# Reading an antibody interface with an Smr domain, swap by swap

A single histidine stood out in the target site, on a loop beside two helices bearing both charged and hydrophobic side chains. The target was an Smr domain-containing protein from Brachyspira, possibly just one domain of it, and the binder was an antibody Fv.

Target sequence: MLNKYDFHGKSAKETKLELINILETLINNNFSNSIEIVFGRGLHSINNKPILRHVVIRVVKKYKKIGHIKKYFLRKRTLGGSIIVRLYNQ

Starting binder: VH: QVQLVQSGSEVKKPGASVKVSCKASGYTFTKYYISWVRQAPGQGLEWMGWINARNGVTKYGNNLQGRVTVTTDTSTATAYMEVRSLTSDDTAVYYCARWAYLILFDTGNVWGQGTLVTVSS VL: DVVMTQSPLSLPVTLGQPASISCRSSQSVVDSNGFKTLNWFQQRPGQSPRRLIYKASNRDSGVPDRFSGSGSGTTFTLKISRVEAEDVGIYYCMQTADFPYTFGQGTKVEIK

Here is the predicted structure of the unmutated complex.
Amino acid sequence: MLNKYDFHGKSAKETKLELINILETLINNNFSNSIEIVFGRGLHSINNKPILRHVVIRVVKKYKKIGHIKKYFLRKRTLGGSIIVRLYNQ
Amino acid sequence: QVQLVQSGSEVKKPGASVKVSCKASGYTFTKYYISWVRQAPGQGLEWMGWINARNGVTKYGNNLQGRVTVTTDTSTATAYMEVRSLTSDDTAVYYCARWAYLILFDTGNVWGQGTLVTVSS
Amino acid sequence: DVVMTQSPLSLPVTLGQPASISCRSSQSVVDSNGFKTLNWFQQRPGQSPRRLIYKASNRDSGVPDRFSGSGSGTTFTLKISRVEAEDVGIYYCMQTADFPYTFGQGTKVEIK
């Protein structure tokens, strides 16, 4: 069972700040498994923009670039409403 | 007490390689980057690269054109930096430094004492 | 590469007087997460560098409160409110927003 972090109904700013805190806490504590980040597909949002998806991917891309995330991918089972993020093993 | 202790000074001829060691103590080695910074005599600081001690991921500066390799040995808490194909322009003091890789968990910056590498023509 | 430009490069000061060092970047040093990834370092004569300020304005532990950092975007300032003899040395700004990480040229602070 993956640790799941659900951001439905949160603002873009809340999502960014909370996600950074979650990722850095996990990394600091040597967490080495995968997590799921849930934000929804955005199909029912204003103008059908997936604003939270873009915010989450931007944060995750930064931590991949600086060497903390091994890979990430949109989850098929949620039809792109979440991503799976794999952190490095110890 | 957090400490980084570097290997002693070296004199090299052009074309040779040098490998500097950096022994860490007093903290969890795998929770930080080790950065390498050099300083030519009378000159400023130049970032050479870092290594994530947890997983071996590296990033390098552009000026050394692939001549630099950094590594770690987690069993001895030691970082290494090798510069190949030395020229007189590589004469410098080489520093290792413990570098936080987390923004929210930045517990300071700790530097080794420096290692003078002299490349004589 | 992000170019970091310091001014002045040489700063003679009188003991007890304020000192101010400017650092300008060729592009924003606010990272993709919104953090100001601008650092200040001190190098006393014959010593290793020591970080004073991170994230533009946060002092490291043990750094006296006479040191302060400010700025945003591409322009940053390190201030020493009352210079002491132990503050002699070279001060560097450094960005960690984009690879490769880069330092300014340094500012030599000396007592006149």

Nothing was measured: all structures were computed, and each effect came from comparing predicted interfaces. The prefixes H: and L: mark the binder's heavy and light chains, and unprefixed residues belong to the target. Numbering is sequential along each chain. Every mutant was made from, and compared with, the best design so far, called the working design.

## 1. H:Phe105Ile

With H:Phe105Ile, the binder was predicted to bind better. In CDR-H3, the phenylalanine had lain against Glu24, Thr25 and Asn28. Isoleucine gave up Thr25 but added a hydrogen bond from its backbone to Glu24, so the smaller side chain may have let the loop settle against the helix. Elsewhere, L:Asn33 left Ile20 and bonded to the Arg58 backbone. The swap was kept.

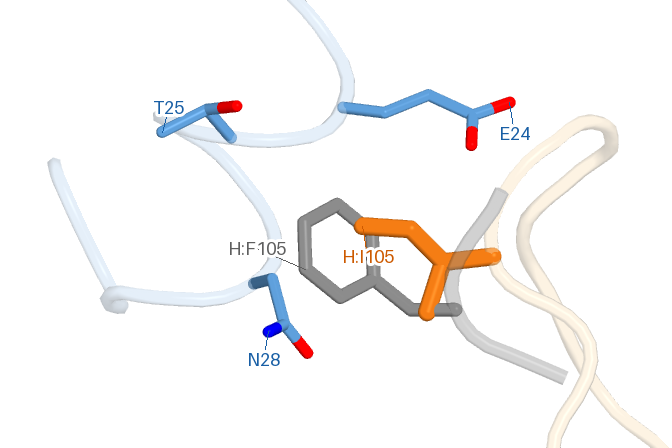
H:Phe105Ile near Glu24, Thr25 and Asn28, with the old side chain gray, the new one orange and target residues blue. These views use one predicted model apiece and draw its polar contacts as dashes; the text follows the consensus of the predictions, so the two can differ.

## 2. L:Asn33Lys and L:Phe99Trp

Together, L:Asn33Lys and L:Phe99Trp pushed predicted binding sharply downward. The CDR-L1 asparagine had hydrogen-bonded to Lys16 and the Arg58 backbone, while the CDR-L3 phenylalanine had rested on Lys65. The mutant could not be placed reliably on the target. Positive charge in a basic patch or a bulkier ring might have been responsible, and neither swap was kept.

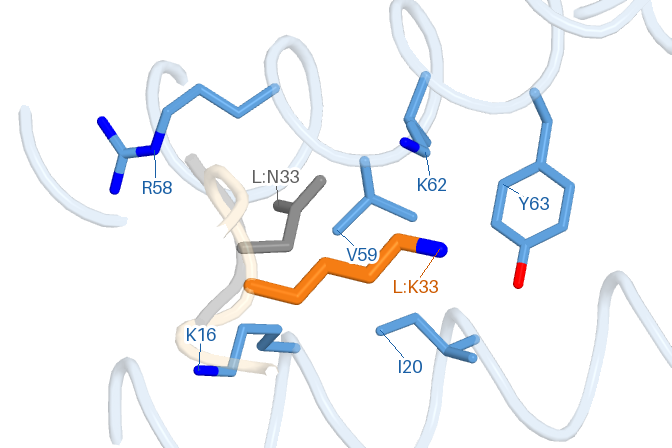
L:Asn33Lys laid onto the earlier design's pose, near Lys16, Arg58 and Val59.

## 3. H:Ile103Leu and L:Ala97Glu

When H:Ile103Leu and L:Ala97Glu were introduced, predicted binding improved. Leucine preserved the backbone bond to Glu24 and the packing against Lys62 and Ile66, and also reached Tyr63. In CDR-L3, alanine had only grazed Lys62 and Lys65, whereas glutamate formed a salt bridge with Lys62 and bonded through its backbone to Lys65. Either better fit or charge pairing could have helped, and both swaps entered the working design.

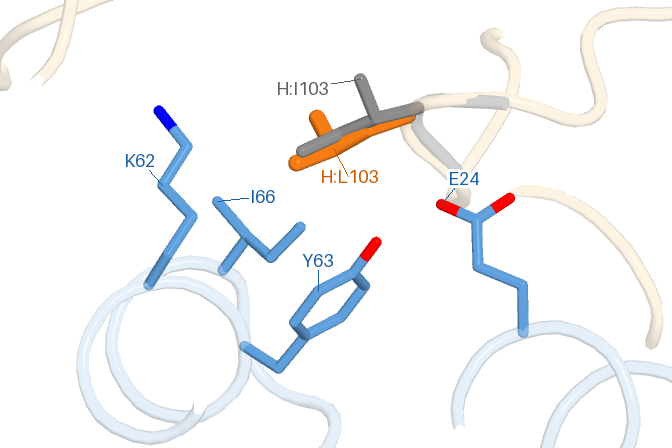
H:Ile103Leu near Glu24, Lys62, Tyr63 and Ile66.

## 4. H:Leu102Ile and L:Phe99Gln

For H:Leu102Ile with L:Phe99Gln, predicted affinity was severely compromised. The CDR-H3 leucine had touched Glu24, Ile27, Asn28 and His68, but isoleucine, which branches nearer the backbone, retained only Glu24. Glutamine scarcely met Lys65, where the phenylalanine ring had lain. Packing thinned in both places, so the loss could not be assigned to either, and the pair was dropped.

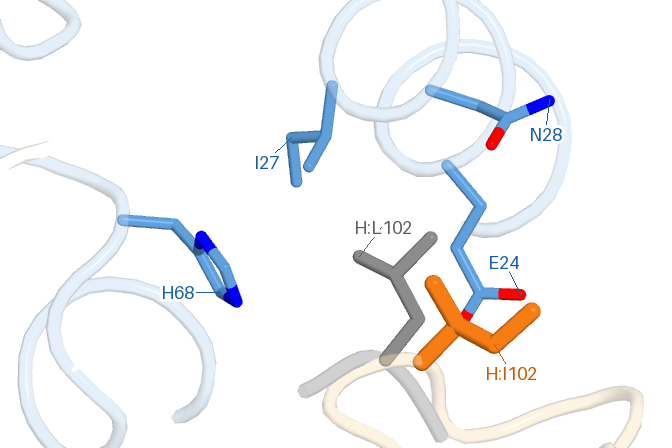
H:Leu102Ile near Glu24, Ile27, Asn28 and His68.

## 5. H:Tyr101Asn

The H:Tyr101Asn mutant was expected to roughly keep the affinity of the working design. Tyrosine had leaned on Ile27 and His68. Asparagine traded that packing for a hydrogen bond to the Ile66 backbone, while its own backbone stayed bonded to His68. The salt bridge from L:Asp98 to Lys65 also disappeared. Gains and losses apparently balanced, and tyrosine stayed.

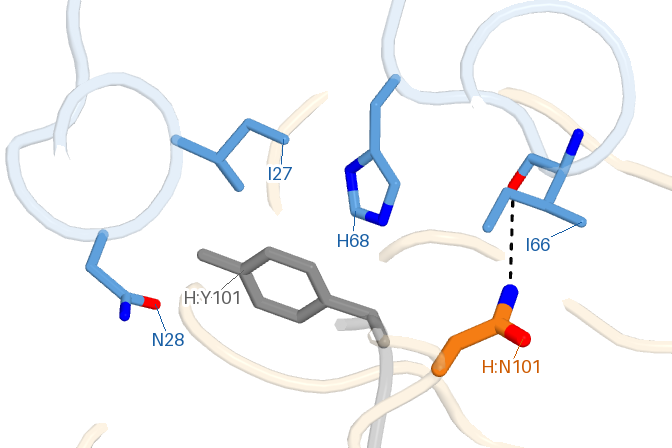
H:Tyr101Asn near Ile27, Ile66 and His68.

## 6. H:Tyr101Asn and L:Thr37Glu

As for H:Tyr101Asn combined with L:Thr37Glu, the binder ended up binding better in the prediction. Asparagine made the same trade as before. In CDR-L1, threonine had hardly reached Lys62, but the longer, negative glutamate formed a salt bridge with it. Since the asparagine alone had been neutral, the gain most likely came from the glutamate. Both were carried forward.

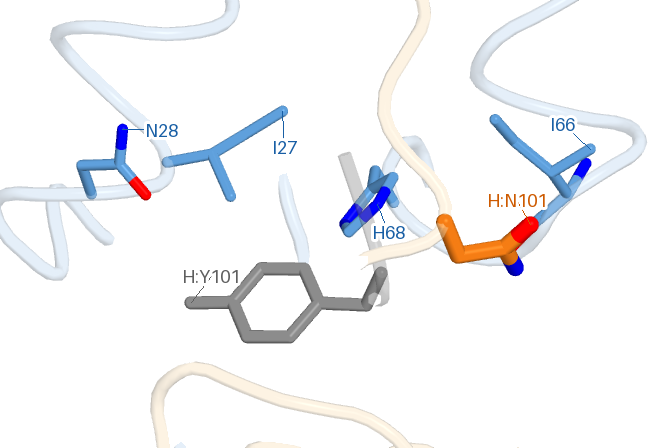
H:Tyr101Asn near Ile27, Asn28, Ile66 and His68.

## 7. H:Arg54Phe and H:Ala100Val

Pairing H:Arg54Phe with H:Ala100Val moved predicted binding upward. The CDR-H2 arginine had hydrogen-bonded to the backbones of Asn30, Phe31 and Tyr88. Phenylalanine instead lay against Asn30, Ser32, Asn89 and Gln90, suggesting that these polar loops could accept a flat ring. Neither H:Ala100 nor H:Val100 made lasting target contact, though valine might have helped by shaping CDR-H3. The swaps were not tested separately, and both were kept.

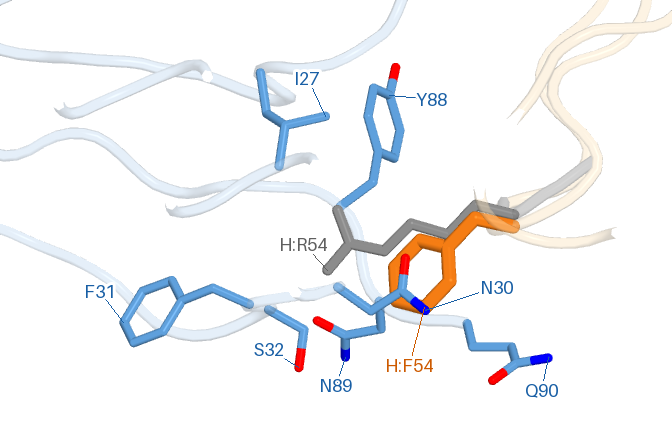
H:Arg54Phe near Asn30, Ser32, Tyr88, Asn89 and Gln90.

## 8. H:Thr30Gln and L:Ser32Asp

When H:Thr30Gln and L:Ser32Asp went into the working design, predicted binding held steady. In CDR-H1, glutamine only brushed Gln90, much as threonine had. Aspartate touched Arg58 just as serine had, without forming a salt bridge, so bringing opposite charges close was apparently not enough. Neither swap was adopted.

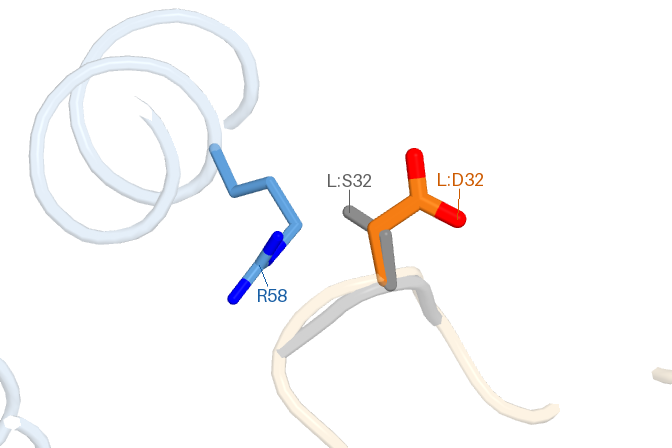
L:Ser32Asp beside Arg58.

## 9. H:Leu103Tyr

With H:Leu103Tyr, computed affinity was essentially unaltered. Tyrosine met Ile20, Lys62 and Tyr63, as leucine now did, and kept the backbone bond to Glu24. Hydrogen bonds around His68 rearranged, with H:Tyr33 losing its bond. The site seemed to have room for a ring without rewarding it, and leucine remained.

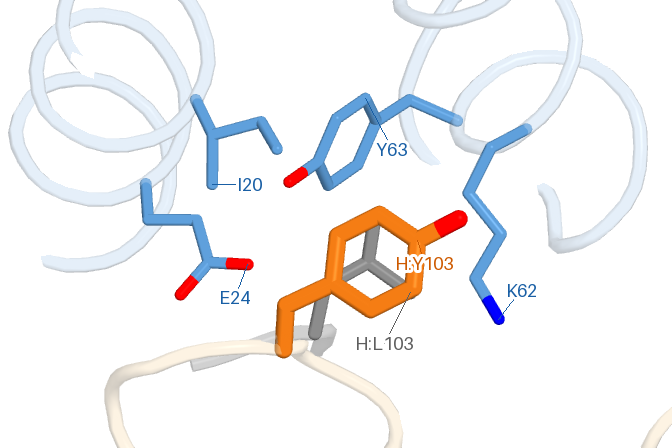
H:Leu103Tyr near Ile20, Glu24, Lys62 and Tyr63.

## 10. H:Asn101Phe and L:Asn33Asp

The mutant carrying H:Asn101Phe and L:Asn33Asp was predicted to lose much of its affinity. H:Asn101 had contacted Ile66 and His68, and L:Asn33 had bonded to Lys16 and the backbones of Arg58 and Val59. No trustworthy binding arrangement emerged. Because tyrosine had earlier been tolerated at H:101, the aspartate was the stronger suspect. Both swaps were rejected.

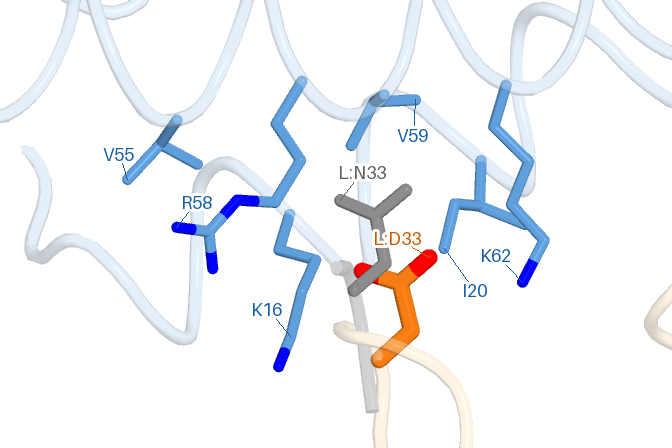
L:Asn33Asp near Lys16, Arg58 and Val59.

## 11. H:Leu103Phe and L:Phe35Glu

With H:Leu103Phe and L:Phe35Glu, the binder ended up far worse in predicted binding. Both original residues had touched Ile20, and the mutant's position on the target was uncertain. Tyrosine had already fitted at H:103, so the likelier cause was replacing the CDR-L1 ring with a charge beside a hydrophobic side chain. The working design was unchanged.

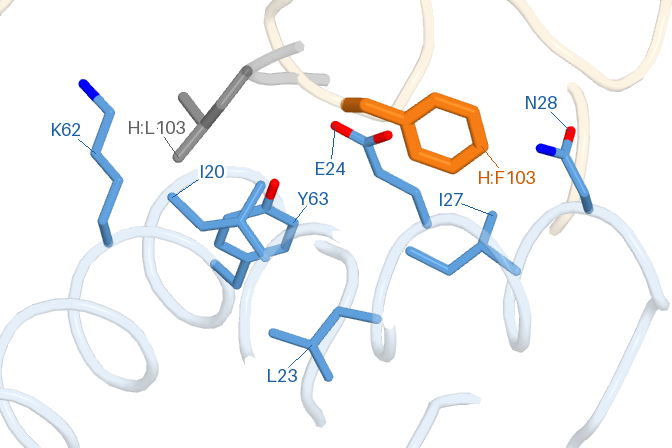
H:Leu103Phe near Ile20, Glu24, Lys62 and Tyr63.

## 12. L:Glu97Gln

L:Glu97Gln left predicted binding about where it was. Glutamine lost the salt bridges to Lys62 and Lys65 but retained the backbone bond to Lys65. Neighbouring L:Asp98 regained its bridge to Lys65, and L:Asp31 and L:Glu37 still paired with Lys62. These overlapping acids probably made this charge dispensable. Glutamate was nevertheless retained.

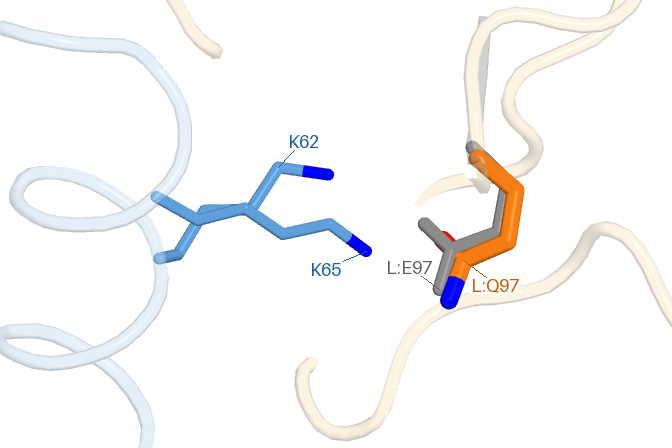
L:Glu97Gln beside Lys62 and Lys65.

## 13. H:Phe54Met and L:Phe35Ser

Once H:Phe54Met and L:Phe35Ser were introduced, predicted binding declined steeply. One ring had covered Asn30, Ser32, Asn89 and Gln90, and the other Ile20. Without them, no dependable complex was obtained. This second failure involving L:Phe35 hinted that Ile20 needed hydrophobic cover, although methionine could also have contributed. Both rings stayed.

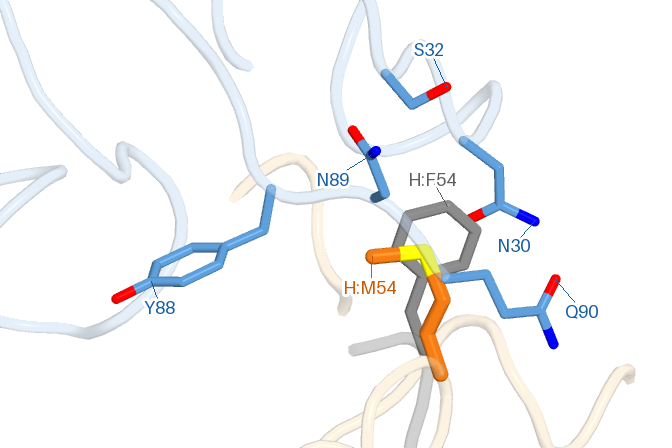
H:Phe54Met laid onto the earlier design's pose, near Asn30, Ser32, Asn89 and Gln90.

## 14. L:Asn33Asp

For L:Asn33Asp alone, predicted affinity was badly compromised. Aspartate merely touched Lys16, losing the asparagine's hydrogen bonds and its packing against Arg58 and Val59. L:Glu97 also lost its bridge to Lys65. An amide can donate hydrogen bonds to backbone carbonyls and a carboxylate cannot, which probably outweighed any attraction to this basic patch. The discarded swap was enough to account for mutant 10.

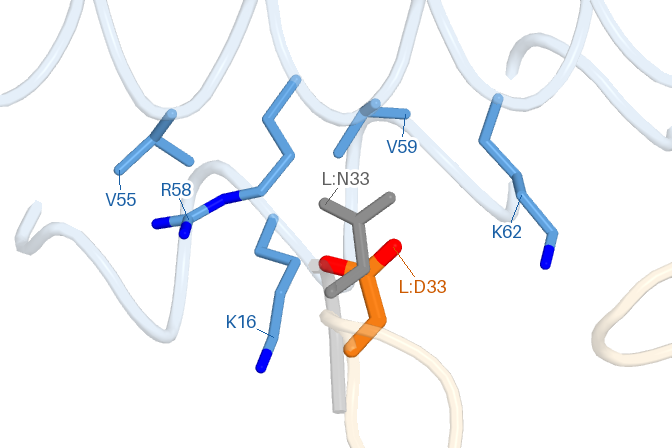
L:Asn33Asp near Lys16, Val55, Arg58 and Val59.

## 15. H:Trp50Ser and H:Leu103Val

The H:Trp50Ser and H:Leu103Val mutant was expected to lose a great deal of affinity. Serine could not reach Ile66, which the CDR-H2 tryptophan had covered. Valine kept the backbone bond to Glu24 but fell short of Ile20, Lys62 and Tyr63. Bonds from H:Tyr33 to His68 and H:Asn52 to Gly67 vanished too, though others formed nearby. Either shortened side chain could have caused the loss, and neither was kept.

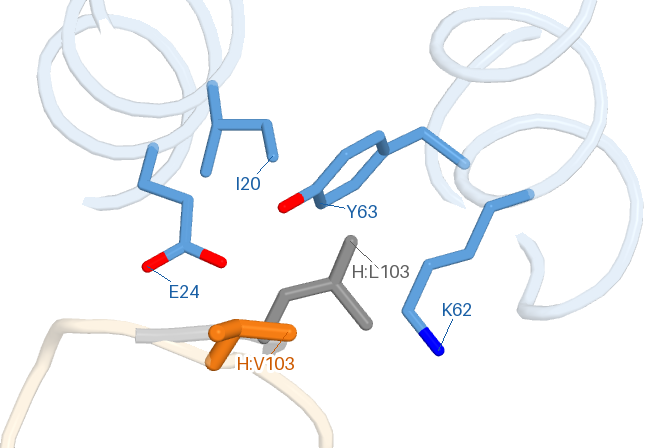
H:Leu103Val near Ile20, Glu24, Lys62 and Tyr63.

## The resulting design

Mutant 7 was the best overall, with a confidently modelled interface and far better predicted binding than the start. It carried H:Arg54Phe, H:Ala100Val, H:Tyr101Asn, H:Ile103Leu, H:Phe105Ile, L:Thr37Glu and L:Ala97Glu.

Final binder: VH: QVQLVQSGSEVKKPGASVKVSCKASGYTFTKYYISWVRQAPGQGLEWMGWINAFNGVTKYGNNLQGRVTVTTDTSTATAYMEVRSLTSDDTAVYYCARWVNLLLIDTGNVWGQGTLVTVSS VL: DVVMTQSPLSLPVTLGQPASISCRSSQSVVDSNGFKELNWFQQRPGQSPRRLIYKASNRDSGVPDRFSGSGSGTTFTLKISRVEAEDVGIYYCMQTEDFPYTFGQGTKVEIK

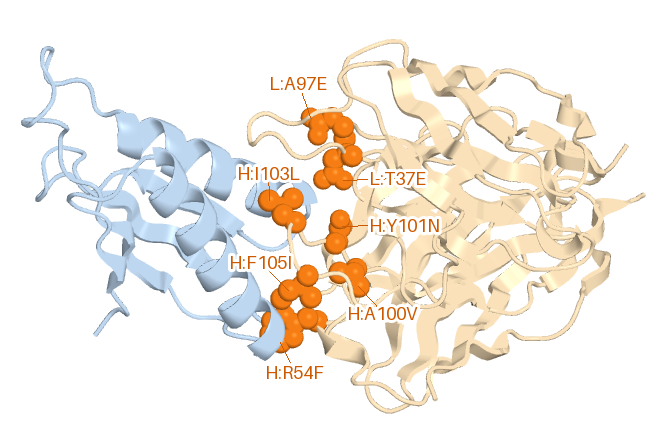
The final complex, with the target pale blue, the binder pale orange and side chains that differ from the start as orange spheres.

## What the target wanted

The predictions favored hydrophobic CDR-H3 side chains along the helices: leucine at H:102, leucine or tyrosine at H:103, and isoleucine over phenylalanine at H:105, with the backbone of H:103 to H:105 bonding to Glu24. His68 was held by H:Tyr33 and the backbone of H:101, where tyrosine and asparagine both served.

Lys62 favored acidic partners, most clearly L:Glu37, while the charge at L:97 was replaceable. The Arg58 and Val59 backbone favored a neutral amide at L:33, and aspartate there was the clearest thing to avoid despite the nearby positive charges.

The best design also placed rings against Ile20 (L:Phe35), Ile66 (H:Trp50), Lys65 (L:Phe99) and the loops around Asn30 and Gln90 (H:Phe54). Mutants that replaced these rings, shortened H:103 or changed the branching at H:102 fared much worse in the predictions. Those changes always came in pairs, so each is a caution rather than an established rule.